Nanobody edits against a sigma-70 region 2 protein, variant by variant

The target is an RNA polymerase sigma-70 region 2 domain-containing protein from Sphingomonadales.

Target sequence: MSFDDVIRSHSGLLSRIALAYEADPSQREDLKQEIVLAVWRALPSFRGQSSLKTYVASIAQKRAVTHVSRRVRSPVTEELDEELPTADLQPDEAAIVADRRARLLAAMRELSVAQRETATLMLEGFSFIEIGETLGITANAAMLRCQRAKASLVEHMGAAHGR

Starting nanobody, numbered sequentially along the chain: EVQLAESGGGLVEPGGSLRLSCAASGRTISRRILGWGRQAPGKQRELVATISSRGRTYYVDSVKGRFTISRDNAKNTVYLQMNSLKPEDTAVYYCNALDLLGFFGAYRSWGQGTQVTVSS

Co-folded model of the target and the binder:
């Protein structure tokens, strides 16, 4: 499987991880490129000991965490929906979906790094086993983190944003 | 769509140096991952060097320390400086640009290639 095939088949996952960690479109593009190059460097070491999805997600999460830890304190303007499809929705339905997505992403960015790692994978549909493999924790620890991340997301969306 | 044209290939003795250039036209390369790949006779094309829009570089082990990729966004150009060339580096070298299409994929454009031959 070529590197290009890997990026093409996982571009959605990698882009959604970057979106969860960086609201600024320019800096998000920088993060996406860092992730892609990190995957390229790491792919020759992949031995099939986990799924390819788990392997590339682990790389992406590590780059995203490093990006956030290196981020200089700066105002960040939130921009959403440029990369997300809303096909077959009426204009009013598209606006409702876009608004809910924006609030969810804003809430995710308020989570601690550990909770955000878990929430991002949870929303991507990873099982507790897959989350554990991606983050280097047990499946039971992943389950507990998911419970806490869900609670924090509900709190941030209900208390802070009103919508 | 970006179009890529390589130059600077040629015949060189082992230990020699070459500098490849790749001129882009059509659209700007300033926001794209750029790179160089190579294809030796009878082998699959392989990526050897990449550079992000912010200038972060990555190399395969076989060229690390000998090859240097650089970019000049103002001139819409990417370069590959190849030093300490070995017969194993003989290949057609292709410039490329990777466009990340968000949630729906990625697309890589390739140039037509320039021949590099390392022999005594």
């Amino acid at each position: 499987m070529s590197f290009d095939d890997v990026i093409r088949s996982h571009s959605g996952l990698l882009s959604r991880i970057a979106l969860a960690y960086e609201a600024d479109p320019s800096q998000r593009e920088d993060l996406k490129q860092e992730i892609v190059l990190a995957v390229w460097r790491a792919l020759p070491s992949f031995r099939g000991q986990s799924s390819l999805k788990t392997y590339v997600a682990s790389i992406a999460q590590k780059r995203a965490v490093t990006h956030v830890s290196r981020r200089v304190r700066s105002p960040v303007t939130e921009e959403l929906d440029e990369e997300l499809p809303t096909a077959d929705l009426q204009p009013d339905e598209a606006a409702i979906v876009a608004d809910r997505r924006a609030r969810l992403l804003a809430a995710m960015r308020e989570l601690s790094v550990a909770q955000r790692e878990t929430a991002t994978l949870m929303l991507e549909g990873f099982s507790f086993i897959e989350i554990g493999e991606t983050l280097g924790i047990t499946a039971n620890a992943a389950m507990l983190r998911c419970q806490r991340a869900k609670a924090s997301l509900v709190e941030h969306m209900g208390a802070a944003h009103g919508r | 769509e970006v179009q890529l044209a390589e130059s600077g290939g040629g015949l060189v003795e082992p230990g020699g140096s070459l500098r490849l250039s790749c001129a882009a036209s059509g659209r700007t390369i300033s926001r794209r991952i750029l790179g160089w790949g190579r294809q030796a006779p009878g082998k699959q094309r392989e990526l050897v060097a990449t550079i992000s829009s912010r200038g972060r570089t990555y190399y395969v082990d076989s060229v690390k320390g000998r090859f240097t990729i650089s970019r000049d966004n103002a001139k819409n150009t990417v370069y590959l400086q190849m030093n300490s060339l070995k017969p194993e580096d003989t290949a057609v070298y292709y410039c490329n640009a990777l466009d990340l299409l968000g949630f729906f994929g990625a697309y890589r454009s390739w140039g037509q290639g320039t021949q590099v031959t390392v022999s005594s």

Everything here, structures and outcomes alike, is computed rather than measured: the outcomes are predictions of binding taken from a model's own view of the interface.

1. The first variant carries L101G, in the binder's CDR3 loop. When L101G is modeled, the complex with the target is predicted to be stabilized, so the edit is carried forward. L101 has no lasting contact with the target, and G101 only grazes the target's K32. Nearby, the binder's F103 gives up its packing against G12, R16 and E83 of the target, so the contacts alone don't explain the gain. One possible reason is that L101 is a greasy side chain with no partner, and glycine removes it.

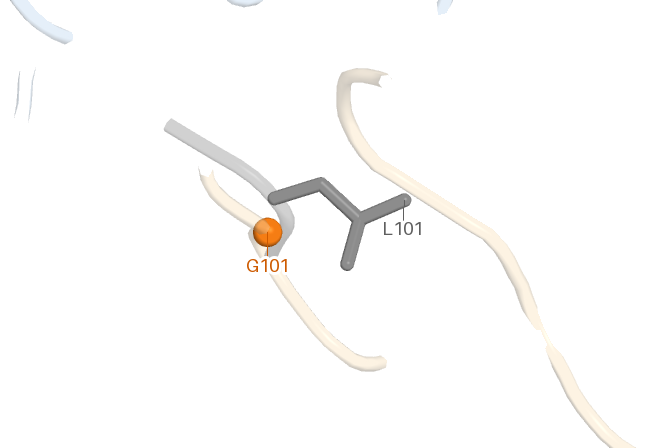
Close-up of the L101G edit, with the old side chain in gray and the new one in orange; target residues are shown in blue where drawn, but none is close enough here. Dashes in these pictures mark polar contacts in a single prediction; the description keeps to bonds found in a majority of the models.

2. Next comes S52T, in CDR2. When S52T is introduced into the running best, the complex with the target is predicted to be tighter, and T52 is kept. S52 makes only light contact with Q33, E34 and L37 on the target. T52 settles against Q33 more firmly. Threonine keeps serine's hydroxyl and adds a methyl group, and that small extra surface probably helps it pack there.

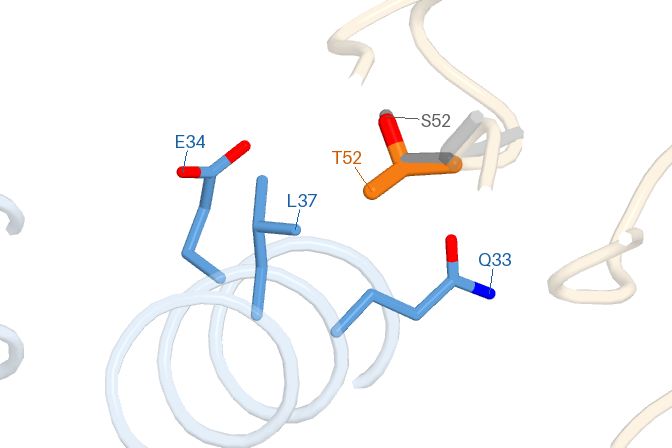
Close-up of the S52T edit, with Q33, E34 and L37 of the target.

3. This variant tries R108K, near the end of CDR3. The R108K mutant should, by prediction, bind the target less avidly than the running best, so R108 stays. R108 packs against the target's D4 and forms a salt bridge with it, and K108 is modeled doing exactly the same. The listed contacts therefore don't account for the drop. Arginine spreads its positive charge over a larger, flatter group than lysine does, which may suit D4 better, but that is only an inference.

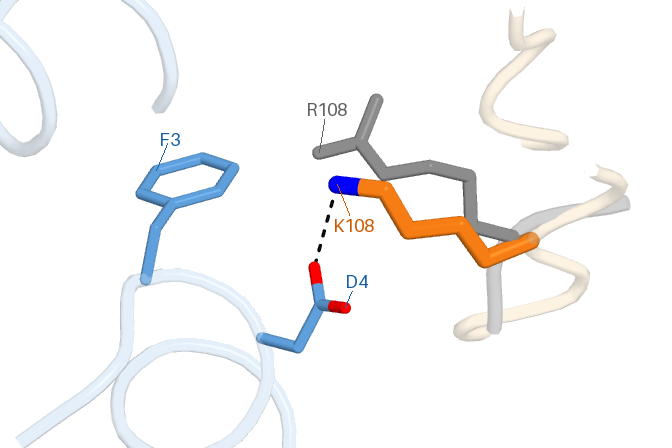
Close-up of the R108K edit, with F3 and D4 of the target.

4. R56F swaps a charged CDR2 side chain for an aromatic one. In the model, the R56F variant associates with the target less readily than the running best, and R56 is retained. R56 packs on E34 and L37 and has a salt bridge with E34, although the target's positively charged R41 and R63 are also close. F56 still packs on E34 but can't pair with its charge. Losing that attraction is the likely cost, even with the like charges nearby relieved.

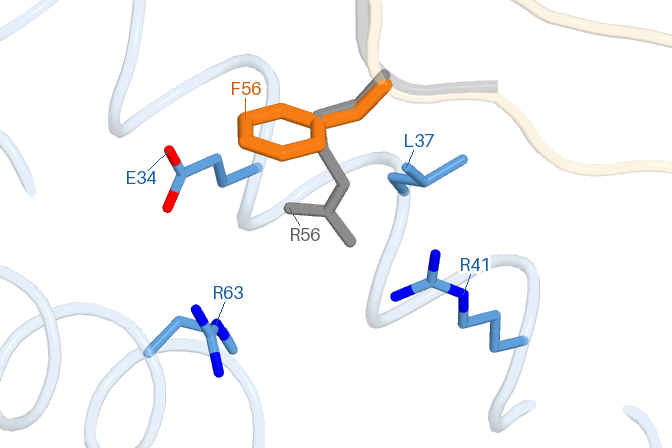
Close-up of the R56F edit, with E34, L37, R41 and R63 of the target.

5. G101K returns to the CDR3 position edited in the first variant. When you put G101K into the binder, predicted affinity for the target holds at about the same level, and the running best keeps G101. The slight touch on K32 disappears, and K101 finds no steady partner. The pose also shifts: F103 gains packing on S15 and F104 on S11, while L47 loses F3. A lysine has little reason to settle beside K32, since both are positively charged, so the side chain probably contributes little itself.

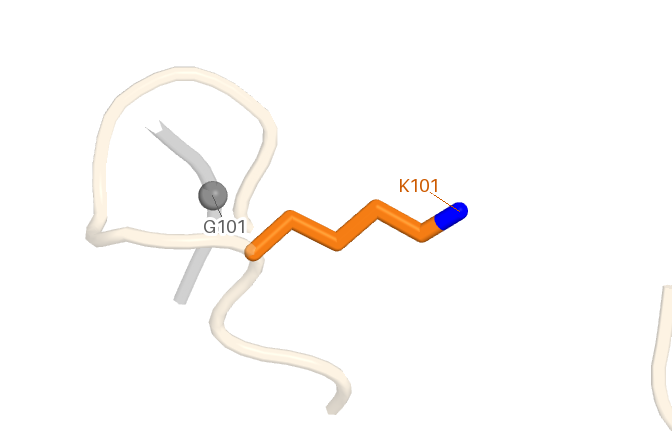
Close-up of the G101K edit, with no target residue near enough to be drawn.

6. R54Y puts a tyrosine in CDR2 where an arginine faces an acidic residue. Under the R54Y variant, interaction with the target is predicted to be strongly disfavoured, and R54 remains. R54 packs on the target's D30 and forms a salt bridge with it. Y54 keeps the packing, and its side chain hydrogen-bonds to the backbone of D30 and to E34. On paper that is a fair exchange, but tyrosine is normally uncharged, so these bonds may not make up for the lost charge pairing.

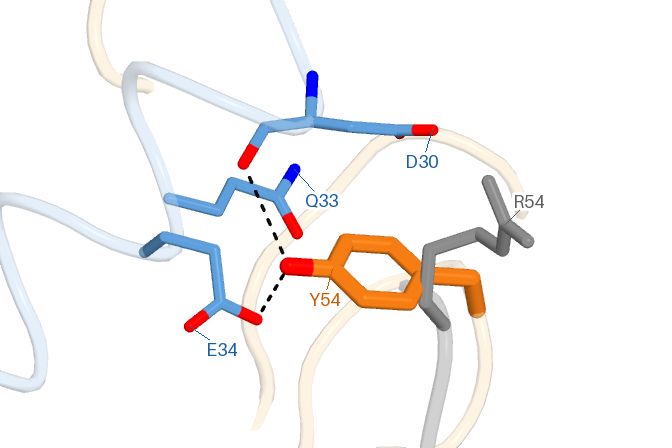
Close-up of the R54Y edit, with D30, Q33 and E34 of the target.

7. Two edits arrive together here: R56D in CDR2 and L100I in CDR3. When R56D and L100I are modeled together, the complex with the target is predicted to be destabilized, and neither is carried forward. R56's salt bridge with E34 is gone, leaving D56 with a faint touch on L37. I100 packs on K32, Q33 and V36 just as L100 does. An aspartate near the negatively charged E34 is the more obvious suspect, but this pair can't divide the blame.

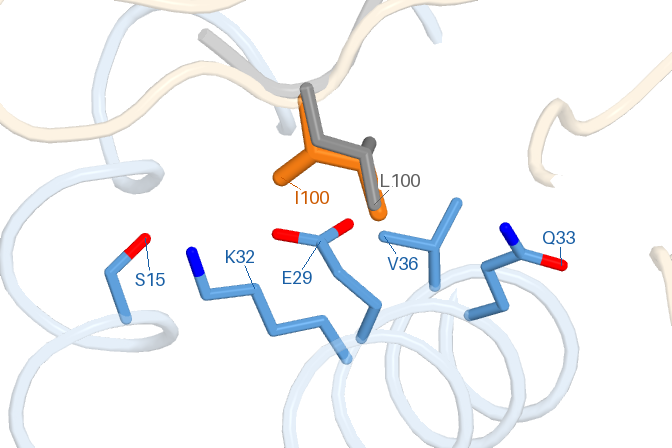
Close-up of the L100I edit, with S15, E29, K32, Q33 and V36 of the target.

8. Another pair follows: T28G in CDR1 and F104P in CDR3. When T28G and F104P are introduced, the complex with the target is predicted to be tighter, and both join the running best. Neither T28 nor G28 has a steady contact with the target. F104 has none either, while P104 just brushes S11. Such thin contacts don't explain the gain. Proline is stiffer than phenylalanine and may help hold the loop in shape, but the pair leaves each edit's share unknown.

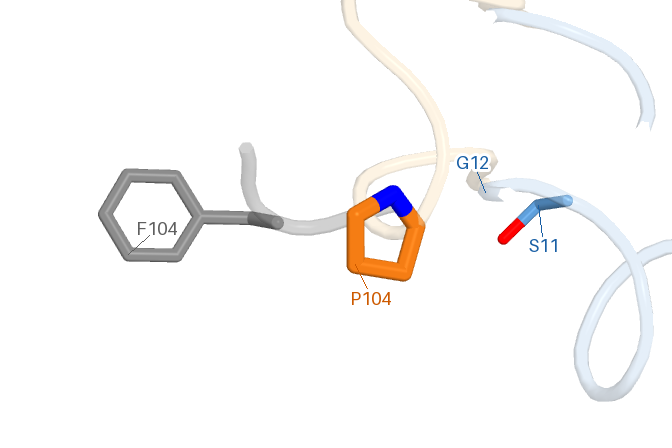
Close-up of the F104P edit, with the old binder laid onto the new pose and S11 and G12 of the target drawn.

9. T52N revisits the CDR2 position that now holds threonine. The T52N mutant should, by prediction, bind the target far less avidly than the running best, so T52 stays. The contacts suggest the opposite: N52 packs on Q33 and L37 and hydrogen-bonds to E34, while neighbouring T50 gains packing on L37. Nothing in the list explains the fall. Asparagine does lack threonine's methyl group and carries a more polar end, which may suit this spot poorly.

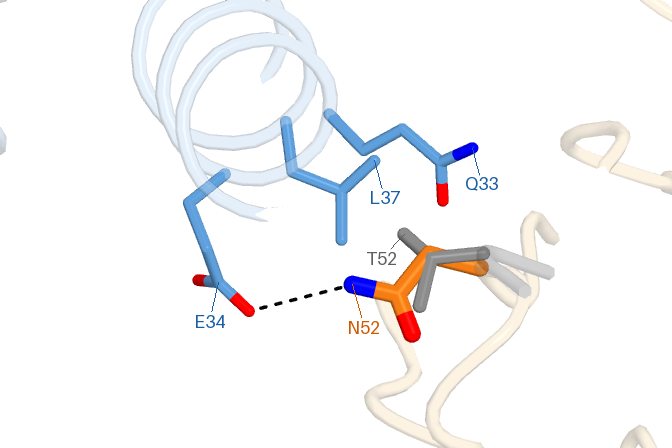
Close-up of the T52N edit, with Q33, E34 and L37 of the target.

10. R108N removes the charge at the CDR3 position facing D4. In the model, the R108N variant associates with the target far less readily than the running best, and R108 is kept. The packing and salt bridge with D4 both go. The shorter N108 makes only passing contact with F3, D4 and W40. The plainest inference is that a neutral side chain can't replace arginine's charge pairing with D4.

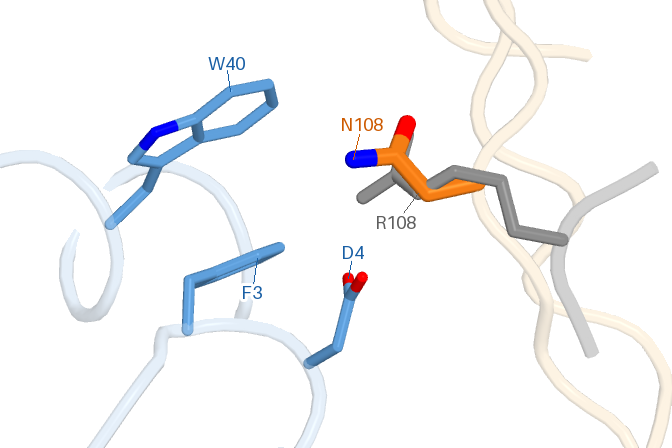
Close-up of the R108N edit, with F3, D4 and W40 of the target.

11. G101Q tests a longer, neutral, polar side chain in CDR3. When you put G101Q into the binder, predicted affinity for the target holds at about the same level, and G101 stays in the running best. The glycine's light touch on K32 is lost, and Q101 has no steady contact in its place. A polar side chain without a partner here probably just stays in water, costing little and adding little.

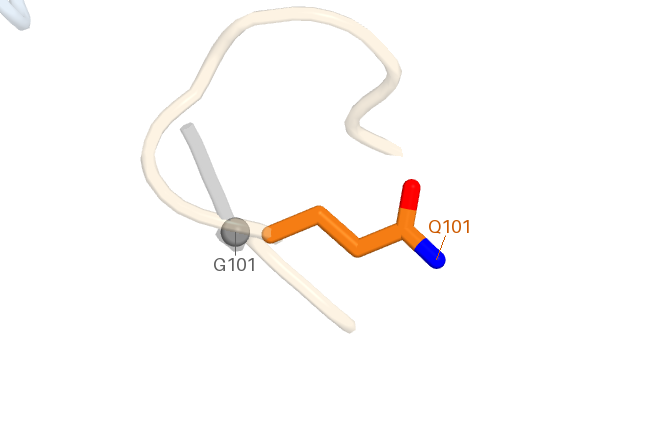
Close-up of the G101Q edit, with no target residue near enough to be drawn.

12. R54Y and R56A change two CDR2 arginines at once. Under the variant with R54Y and R56A, interaction with the target is predicted to be disfavoured, and both arginines stay. Y54 packs on D30, and its side chain hydrogen-bonds to the backbone of E34, but the salt bridge with D30 is gone. A56 leaves only a light touch on L37 where R56 had paired with E34. Losing positive charge opposite two acidic residues is the likely problem, though the edits can't be separated here.

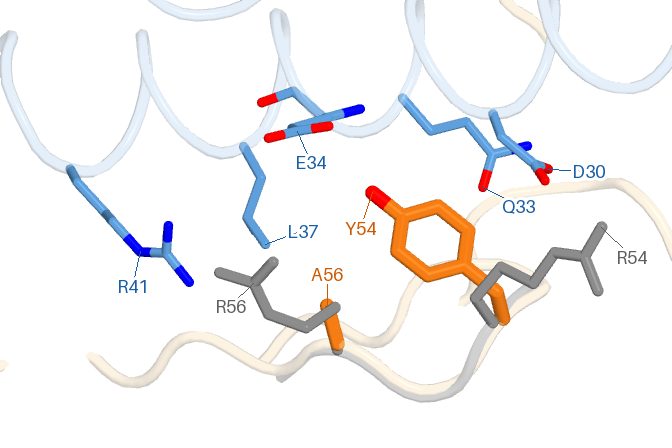
Close-up of the R54Y and R56A edits, with D30, Q33, E34, L37 and R41 of the target.

13. This variant joins R54I in CDR2 with F103Y in CDR3. When R54I and F103Y are modeled together, the complex with the target is predicted to be destabilized, and the running best is unchanged. I54 loses the salt bridge with D30 and only skims D30 and E34. F103 packs on S11, L14, S15 and K32, whereas Y103 merely grazes P85. Isoleucine has no charge to offer D30, which probably hurts, but the tyrosine may share the blame.

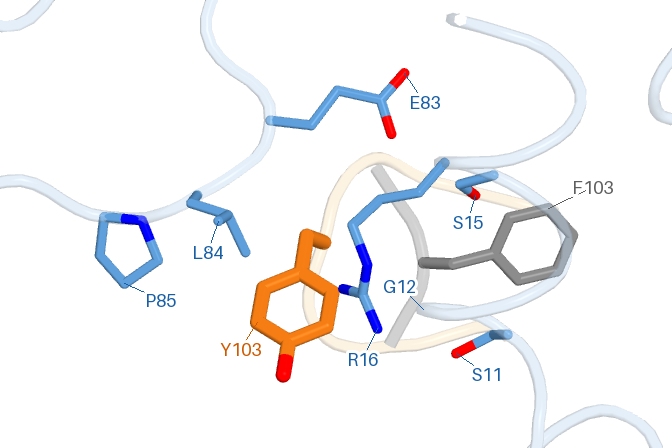
Close-up of the F103Y edit, with S11, G12, S15, R16, E83, L84 and P85 of the target.

14. R108K comes back, now on a running best that includes G28 and P104. When R108K is introduced, the complex with the target is predicted to be much weaker, so R108 stays. K108 again keeps the packing and salt bridge with D4. Elsewhere, I33 and T50 gain packing on L37, and Y58 gains a hydrogen bond to E34. The contacts don't explain the loss, though it again fits arginine's broader charged group suiting D4 better.

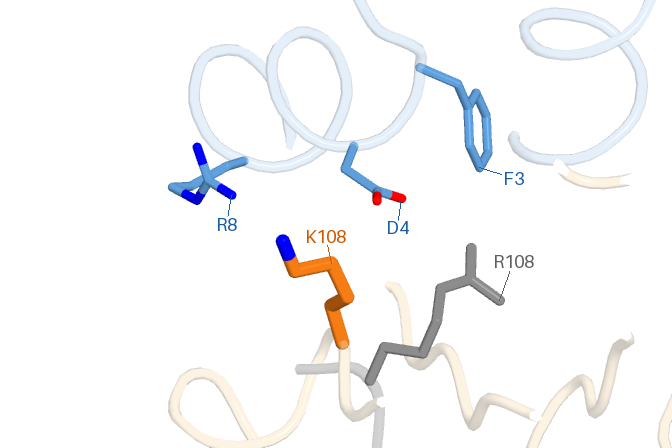
Close-up of the R108K edit, with F3, D4 and R8 of the target.

15. L100I now appears alone, in CDR3. The L100I mutant should, by prediction, bind the target about as well as the running best, which keeps L100. Both side chains pack on K32, Q33 and V36. Leucine and isoleucine are equally greasy and nearly the same size, so this patch probably accepts either.

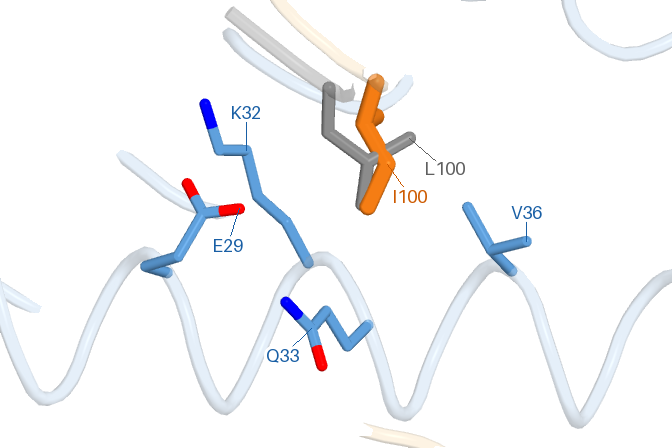
Close-up of the L100I edit, with E29, K32, Q33 and V36 of the target.

The overall best is therefore the starting nanobody with T28G, S52T, L101G and F104P. It is predicted to bind far better than the start, though the model is only moderately confident of its interface.

Final nanobody: EVQLAESGGGLVEPGGSLRLSCAASGRGISRRILGWGRQAPGKQRELVATITSRGRTYYVDSVKGRFTISRDNAKNTVYLQMNSLKPEDTAVYYCNALDLGGFPGAYRSWGQGTQVTVSS

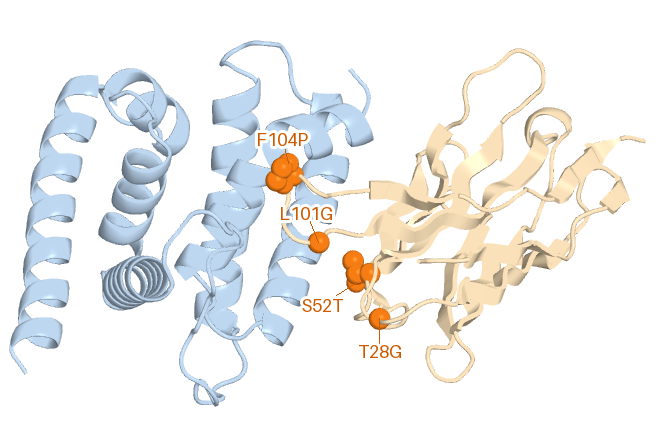
The whole final complex, with the target in pale blue, the binder in pale orange, and the side chains that differ from the start as orange spheres.

What does this target want from a binder? The predictions favor positive charge opposite its acidic helix residues. Arginine at 108 faces D4, and it is the clearest case: lysine loses ground twice despite keeping the listed contacts, and asparagine does badly too. Arginine at 54 faces D30, where tyrosine alone is much worse. Arginine at 56 faces E34, where phenylalanine alone is worse. The other replacements at 54 and 56 also lose, but only in combinations. Hydrogen bonds or packing without the charge don't rescue these positions.

Position 52 favors a small side chain with a methyl group, as in threonine, against Q33; asparagine is a poor choice even though it adds contacts. Position 100 wants a greasy side chain over K32, Q33 and V36, and leucine or isoleucine will do. Phenylalanine at 103 packs well in the final model, but tyrosine was tried there only alongside R54I, so its fault is unproven. At 101, glycine improves on leucine, while lysine and glutamine match glycine, so the thing to avoid is probably a greasy side chain with no partner. G28 and P104 are worth keeping together until each is tested alone.